# Swapping residues on a minibinder against a Clostridium septicum MGA protein

The starting design is an 88-residue minibinder that rests its second and third helices against the M protein trans-acting positive regulator (MGA) HTH domain-containing protein from Clostridium septicum.

Target sequence: MFKENLLESSEKIEIEILKTLYINNGNFSKYNFCNELHISFPTLKLYIKNINMMFSNHCNGQASIHIIKETILLKYKTDISLDNFISIYRKFIKI

Starting design: MSERAREIKARIEELKTQFQAAIDAGDVAEAERLARQIQALMRQLNELMEAGEISEEEYEAENARIRQEVAGKLLDQIEISAEARRNQ

Predicted starting complex, target first:
Amino acid sequence: MFKENLLESSEKIEIEILKTLYINNGNFSKYNFCNELHISFPTLKLYIKNINMMFSNHCNGQASIHIIKETILLKYKTDISLDNFISIYRKFIKI
Amino acid sequence: MSERAREIKARIEELKTQFQAAIDAGDVAEAERLARQIQALMRQLNELMEAGEISEEEYEAENARIRQEVAGKLLDQIEISAEARRNQ
Repeated sequence: MFKENLLESSEKIEIEILKTLYINNGNFSKYNFCNELHISFPTLKLYIKNINMMFSNHCNGQASIHIIKETILLKYKTDISLDNFISIYRKFIKI
Repeated sequence: MSERAREIKARIEELKTQFQAAIDAGDVAEAERLARQIQALMRQLNELMEAGEISEEEYEAENARIRQEVAGKLLDQIEISAEARRNQ
């Protein structure tokens, strides 16, 4: 497999996790994430840690992702309106 | 379901058609504008659900459809647009 065929960055996977959580009303199965992204659960935990670090550093902690048993949960300090999510989403894409 | 709820749902379908055309054209600003109008109508539908004019089950099904078919496509298009700017 050539390096060019493996150009999907960790940023793209983190964006996909965040998007999937929003679309599914803030929750998603950890097993489904692992299966769909073709990653292990330890690797998923590392991505989630990175997303939470970005929330803390660049989004003033407006959102956080939690692992509760079999569920990955996206929490907001405020509501989860489309406008609020787009604001957060755009910051992630810029970084 | 009340006539007012049916009218709101019909208006949402009209806006979804325009939204899809904006997505197809890559017009992120227009798609975002249309998505906001759809969200405003969903808030009205939520008020009708609380008033008993549409069931909670029907409201939640519509809301789930809107998240997938409108929000999801808009977020995809925002990502595509940002990636295109980066590659210039």

On binder helix 2, E32 and R36 form salt bridges with target R90 and D83. On helix 3, L75 and I78 lie against a patch that includes target F85, I86 and Y89. R67 reaches target I23 and N25, while D76, E79 and E83 pair with target lysines.

All structures and binding effects here are computed, and none comes from an experiment. Each mutant carries swaps in the binder and is compared with its parent, the best design so far.

## 1. Q39N+E79D

Binder Q39 touches target L82, and E79 forms a salt bridge with target K19. What happens when both are shortened by one carbon?

Prediction: The mutant ranks lower and is set aside. Both contacts survive, and binder D79 adds a hydrogen bond to target Y89, while the backbone of binder L75 loses its bond to that tyrosine. These mixed changes offer no clear explanation.

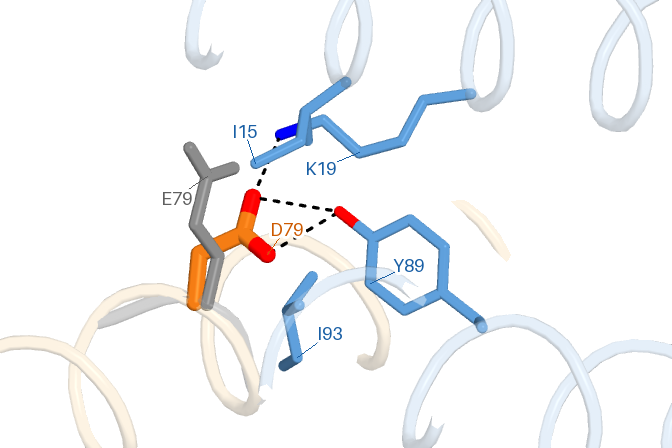
E79D is shown with the old side chain gray, the new one orange, and target I15, K19, Y89 and I93 blue. These views use one predicted model apiece and draw its polar contacts as dashes; the text counts only contacts that most of the models share.

## 2. E32M+R36N+L75Q

Binder E32 and R36 pair with target R90 and D83, and L75 nestles against target K19, F85 and Y89. What if both charges go and the leucine turns polar?

Prediction: The swaps are predicted to destabilize the complex greatly, so the parent stays. No reliable bound arrangement emerges. A polar amide may suit the aromatic patch poorly, but its effect cannot be separated from the removal of the charges.

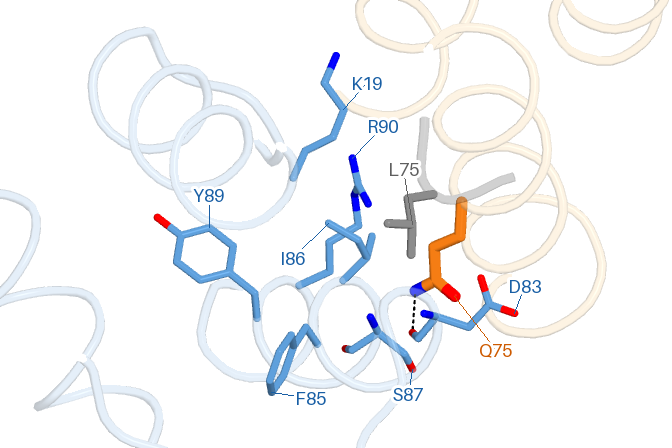
L75Q is shown among target residues including K19, F85, I86 and Y89.

## 3. R67Y+E83W

Binder R67 hydrogen-bonds to the backbone of target I23, and E83 pairs with target K12. How do aromatic rings fare in their place?

Prediction: Predicted binding is reduced, and neither swap is kept. Binder Y67 leans on target Y22 and I23, and W83 on target K12. This packing probably does not repay the lost hydrogen bond and salt bridge.

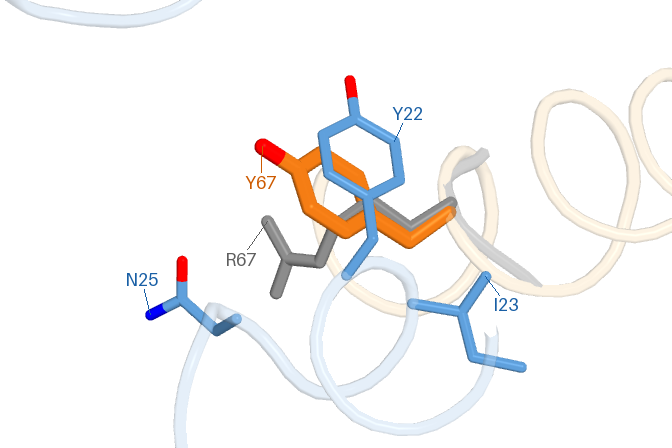
R67Y appears beside target Y22, I23 and N25.

## 4. V28Q+L74F

Binder V28 only grazes target R90, as L74 does target L82 and I86. What do larger side chains do here?

Prediction: The mutant ranks far lower and is dropped. Binder Q28 stays marginal, while F74 settles on target I86 and binder E32 loses its contact there. The ring may crowd that spot, though the contacts hardly explain so large an effect.

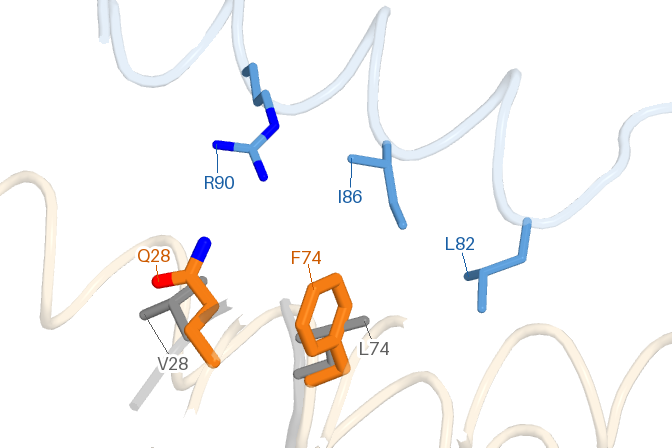
V28Q+L74F is drawn with target L82, I86 and R90.

## 5. R36D+E79P

Binder R36 and E79 form salt bridges with target D83 and K19. What follows from reversing the first charge and replacing the second with proline?

Prediction: The pair is predicted to diminish binding sharply and is discarded. The binder shifts, D36 finds no lasting partner, and P79 only brushes target E16 and K19. Repulsion from target D83 and a proline distorting helix 3 are both plausible causes.

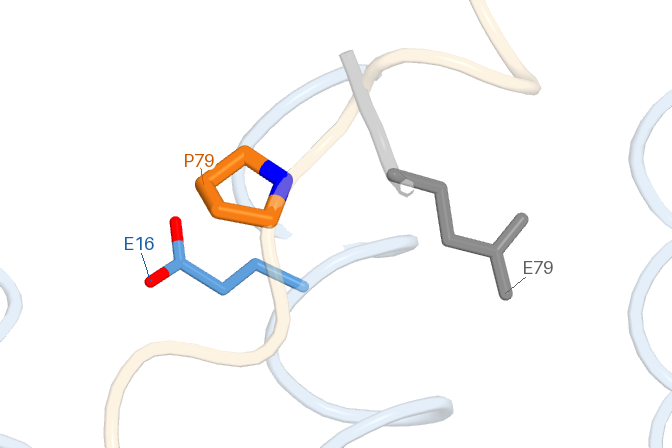
E79P is shown near target E16, with the old binder laid onto the new pose.

## 6. E32S+Q68R+G72T

Binder E32 contacts target I86 and R90, while Q68 rests on target I23 and G72 skims it. How does this triple swap compare?

Prediction: Predicted binding is greatly reduced, leaving the parent in place. Binder T72 meets target I23, but R68 has no steady partner and S32 scarcely reaches target R90. Salt bridges to target R90 and K12 both disappear, which may account for much of the loss.

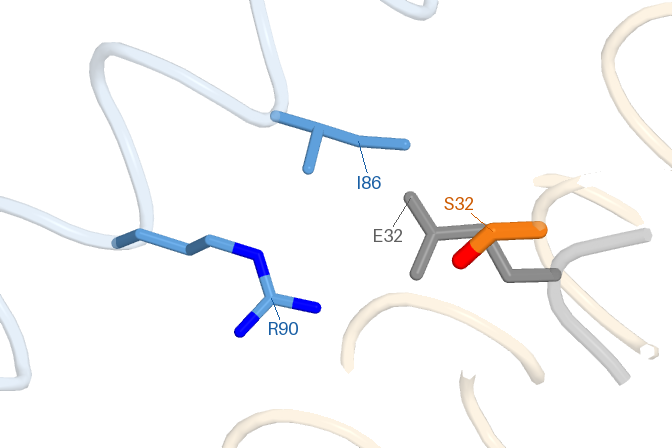
E32S appears with target I86 and R90.

## 7. R67Y+I78A+E79D

Binder R67 bonds to target I23, I78 lies against target I86, Y89 and R90, and E79 pairs with target K19. What if two earlier swaps are joined by alanine at 78?

Prediction: This combination ranks far lower and is not kept. Its placement on the target is uncertain. Alanine probably leaves the hydrophobic patch underfilled, although both other swaps have already appeared in lower-ranking mutants.

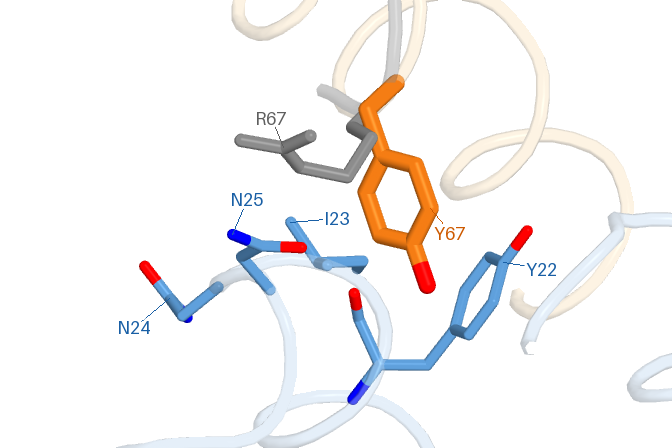
R67Y is shown near target Y22, I23, N24 and N25, with the mutant laid onto the parent's pose.

## 8. Q39F+D76K

Binder Q39 touches target L82, and D76 pairs with target K19. What comes of a ring at one and a positive charge at the other?

Prediction: The change is predicted to destabilize the complex, and the parent remains. Binder F39 still touches target L82, but K76 loses the salt bridge. Setting a lysine opposite target K19 is a likely cost.

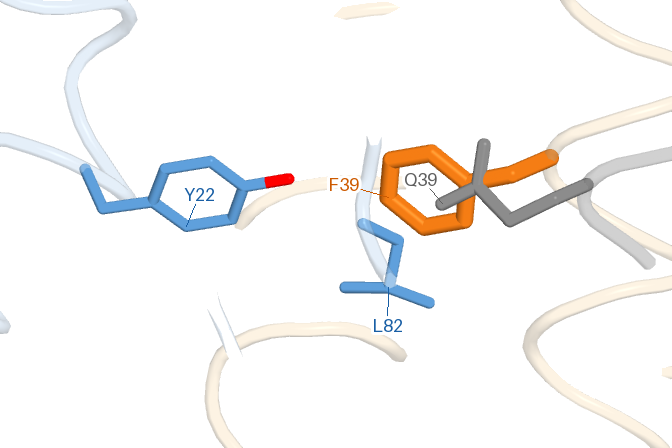
Q39F is drawn beside target Y22 and L82.

## 9. R36N+Q39D

Binder R36 pairs with target D83, and Q39 sits against target L82. How do shorter polar side chains fare?

Prediction: Predicted binding is improved, and this mutant becomes the parent. Binder N36 and D39 hydrogen-bond to the backbone of target D83 and L82, respectively, while binder R67 now bonds to target Y22 and N25. Target L82 begins a helix, where exposed backbone NH groups plausibly welcome short acceptors such as aspartate. Neither swap can be credited alone.

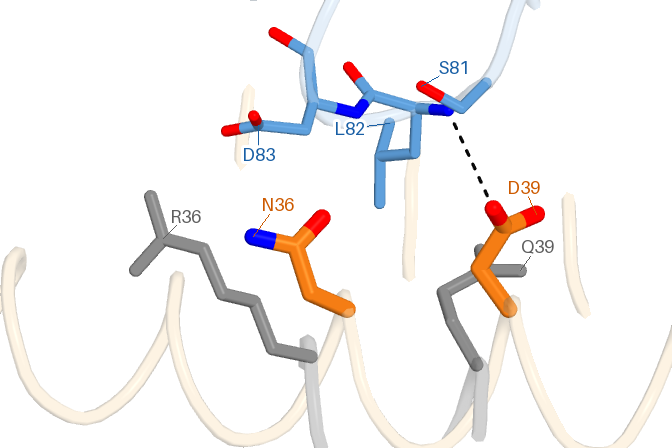
R36N+Q39D appears with target S81, L82 and D83.

## 10. R67V+G72Q

Binder R67 hydrogen-bonds to target N25 and the backbone of target Y22, while G72 grazes target I23. What if the first shrinks and the second grows?

Prediction: The mutant ranks far below its parent and is dropped. Both new residues touch target I23, but valine cannot replace arginine's hydrogen bonds, a probable source of the loss. Binder N36 also lets go of target D83.

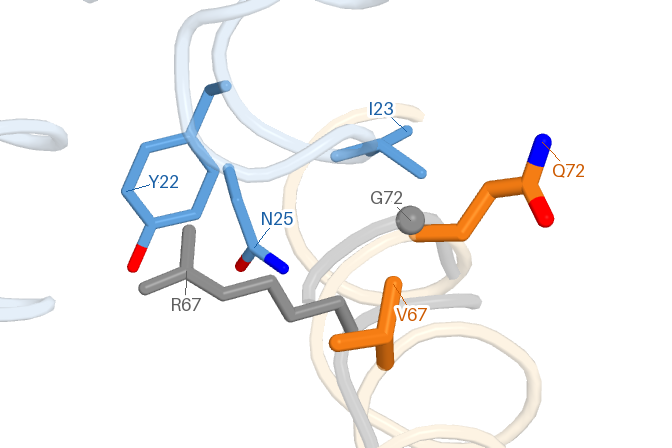
R67V+G72Q is shown with target Y22, I23 and N25.

## 11. G72A

Binder G72 makes only glancing contact with target I23. Does adding a methyl group matter?

Prediction: Predicted binding is essentially unchanged, so glycine stays. Alanine rests on target I23 without altering other contacts, suggesting room for a small side chain but little reward for it.

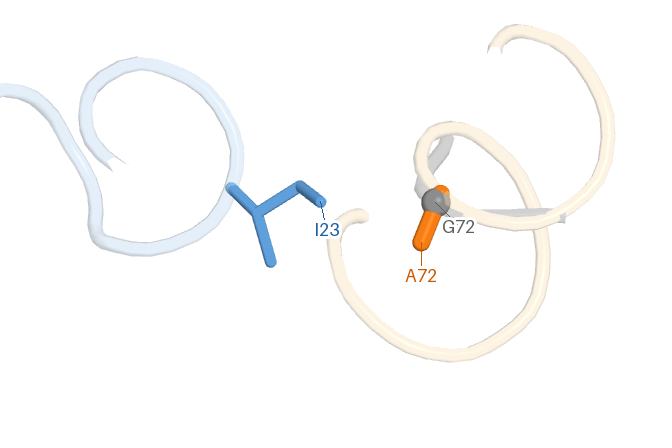
G72A is drawn next to target I23.

## 12. E32F

Binder E32 touches target I86 and pairs with target R90, but also sits near the like charge of target D83. How does phenylalanine compare?

Prediction: This single swap is predicted to diminish binding greatly and is rejected. Binder F32 keeps the contact with target I86 but loses the salt bridge, and N36 parts from target D83. The charge pair appears to be worth more than relief from the nearby repulsion.

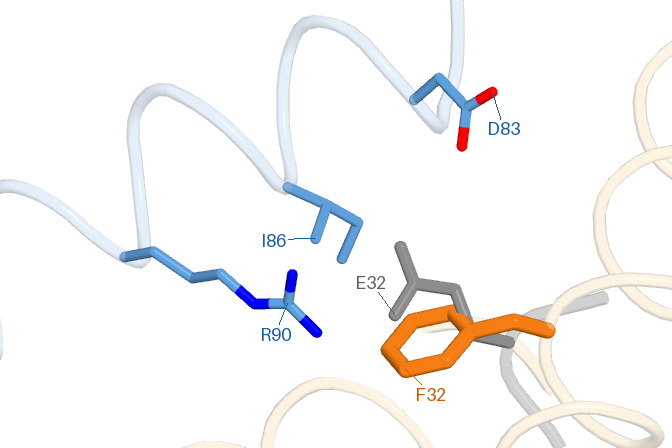
E32F appears among target D83, I86 and R90.

## 13. N36L

Binder N36 hydrogen-bonds to the backbone of target D83. What happens with a nonpolar residue of similar size?

Prediction: The mutant ranks about level with the parent, which is retained. Leucine gives up the bond and lies against target L82 and D83. Either that bond contributes little or the added packing makes up for it.

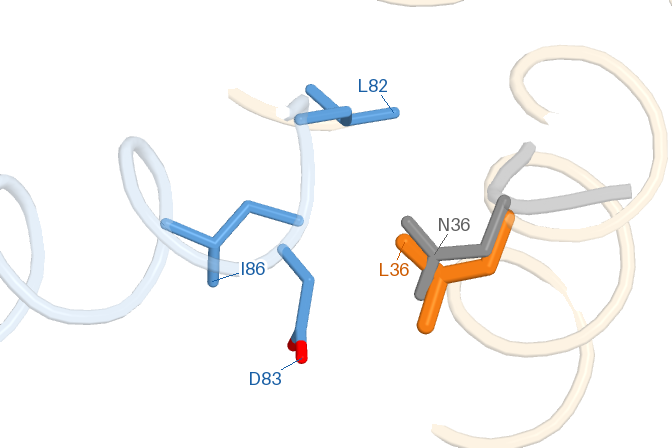
N36L is shown with target L82, D83 and I86.

## 14. N36H+L75Y+I78Y

Binder N36 bonds to target D83, while L75 and I78 cover the patch around target F85, I86 and Y89. What do rings at all three positions do?

Prediction: They are predicted to destabilize the complex severely, and none is kept. With no dependable model of the contacts, one guess is that two tyrosines are too bulky for the patch.

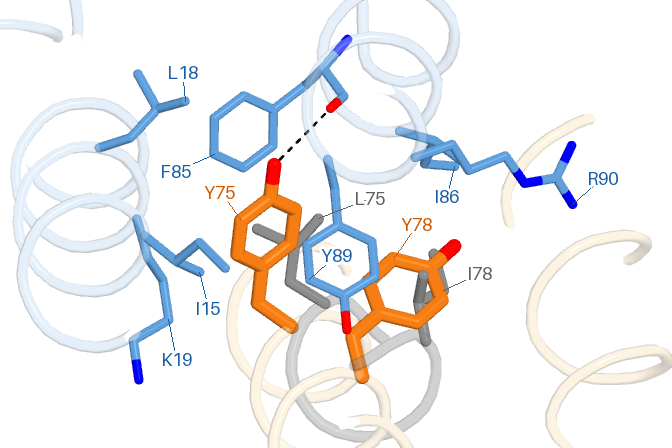
L75Y+I78Y is drawn among target residues including K19, F85, I86, Y89 and R90.

## 15. R43Q+L75E+I78F

Binder R43 brushes target S81, and L75 and I78 both press on target Y89 and its neighbours. How do an amide, an acid and a ring fare in their places?

Prediction: Predicted binding is much reduced, so the parent stands. The binder has no well-defined position. Burying glutamate against aromatic residues is probably costly, though the other swaps may contribute.

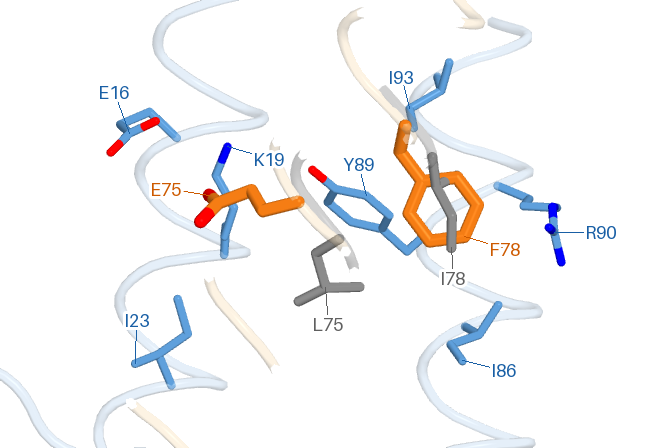
L75E+I78F is shown near target K19, I86, Y89 and R90, with the mutant laid onto the parent's pose.

## 16. A35G+I78K+E79P

Binder A35 skims target L82, I78 contacts target I86, Y89 and R90, and E79 pairs with target K19. What is the effect of glycine, lysine and proline here?

Prediction: The mutant ranks far lower and is set aside, with its contacts unresolved. Glycine and proline may weaken the two helices, and lysine would bring a positive charge to a largely nonpolar site beside target R90.

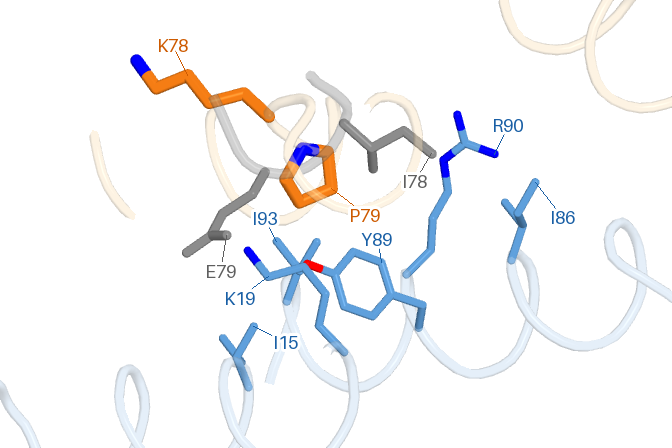
I78K+E79P appears near target K19, I86, Y89 and R90, with the mutant superimposed on the parent's pose.

## 17. E32I+R67E+D76L

Binder E32 and D76 pair with target R90 and K19, and R67 bonds to target Y22 and N25. What if both acids turn nonpolar and the arginine turns acidic?

Prediction: The trio is predicted to diminish binding sharply and is discarded. No trustworthy docking results, perhaps because three polar anchors vanish together.

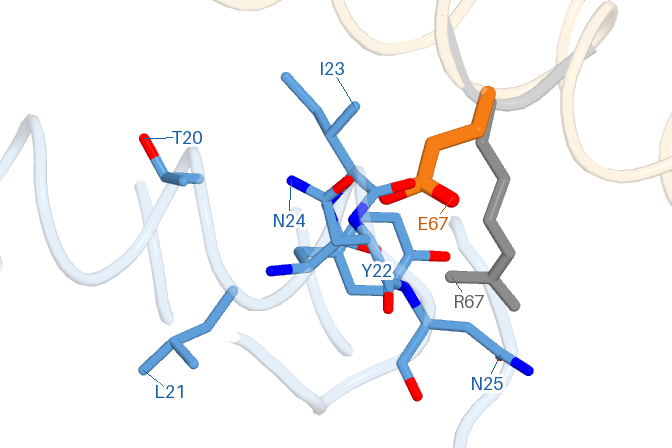
R67E is drawn near target Y22, I23 and N25, with the mutant placed in the parent's pose.

## 18. I78M

Binder I78 lies against target I86, Y89 and R90. How does the longer, unbranched methionine compare?

Prediction: The swap is predicted to stabilize the complex and is carried forward. Methionine keeps those partners and also reaches target I93, which binder A82 now touches too. Its flexible chain seems to cover the hydrophobic surface more fully.

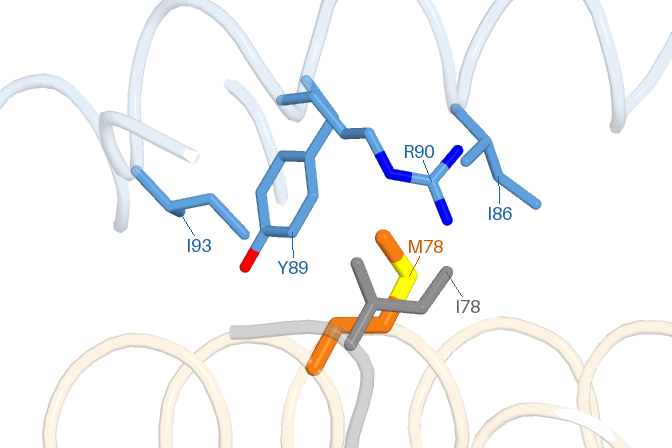
I78M is shown with target I86, Y89, R90 and I93.

## 19. N46K+A71F+E79L

Binder N46 has no regular target partner, A71 touches target Y22, and E79 pairs with target K19. What do a lysine and two hydrophobic residues bring?

Prediction: Together they are predicted to boost binding, and all are kept. Binder F71 spans target Y22 and L82, L79 trades the salt bridge for contact with target I15 and I93, and K46 remains unengaged. Wider nonpolar coverage is the likely benefit, though no swap is tested alone.

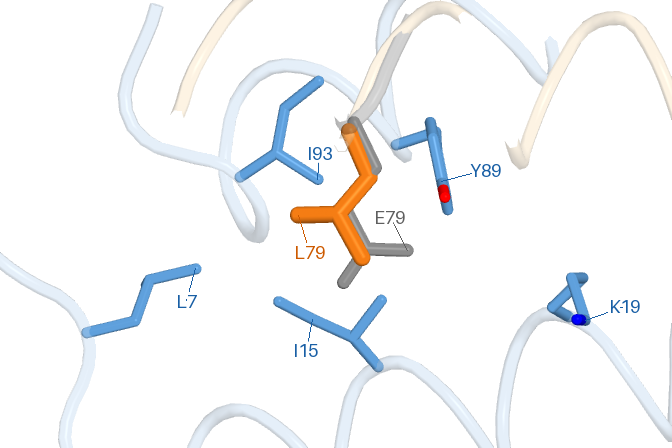
E79L appears with target L7, I15, K19, Y89 and I93.

## Which design ranks highest?

The best design carries R36N+Q39D+N46K+A71F+I78M+E79L. It ranks far higher than the start, and its interface is predicted with confidence.

Final design: MSERAREIKARIEELKTQFQAAIDAGDVAEAERLANQIDALMRQLKELMEAGEISEEEYEAENARIRQEVFGKLLDQMLISAEARRNQ

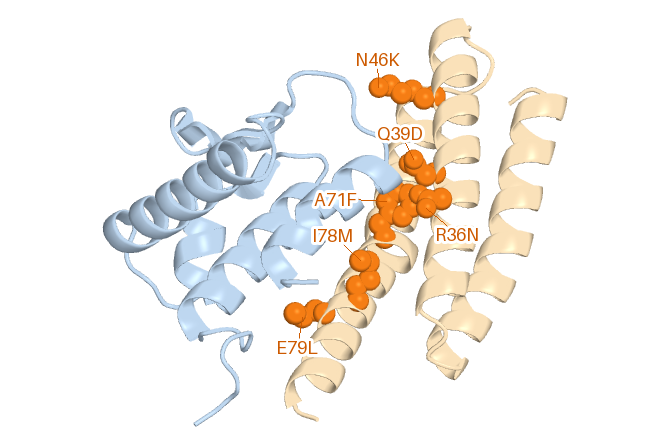
The whole final complex shows the target in pale blue, the binder in pale orange, and side chains that differ from the start as orange spheres.

## What does this target want from a binder?

The predictions favor a hydrophobic stripe along binder helix 3. Leucine at 75 and methionine at 78 cover the patch around target F85, I86, Y89 and I93. Phenylalanine at 71 and leucine at 79, favored as part of one combination, extend the stripe toward target Y22 and I15.

Around it, they favor well-placed polar groups. The clearest case is binder E32 opposite target R90. Combined swaps also support R67 bonding near target Y22, a short acceptor such as D39 at the backbone of target L82, and acids at 76 and 83 facing target K19 and K12. Some salt bridges can be traded away, as those from binder positions 36 and 79 are. Position 36 accepts asparagine or leucine, and 72 accepts glycine or alanine.

The predictions disfavor removing binder E32 or R67, putting polar or charged residues at 75, putting very small, charged or aromatic residues at 78, and placing proline in helix 3. Apart from E32, these cautions rest on mutants with several swaps, so the share of each remains uncertain.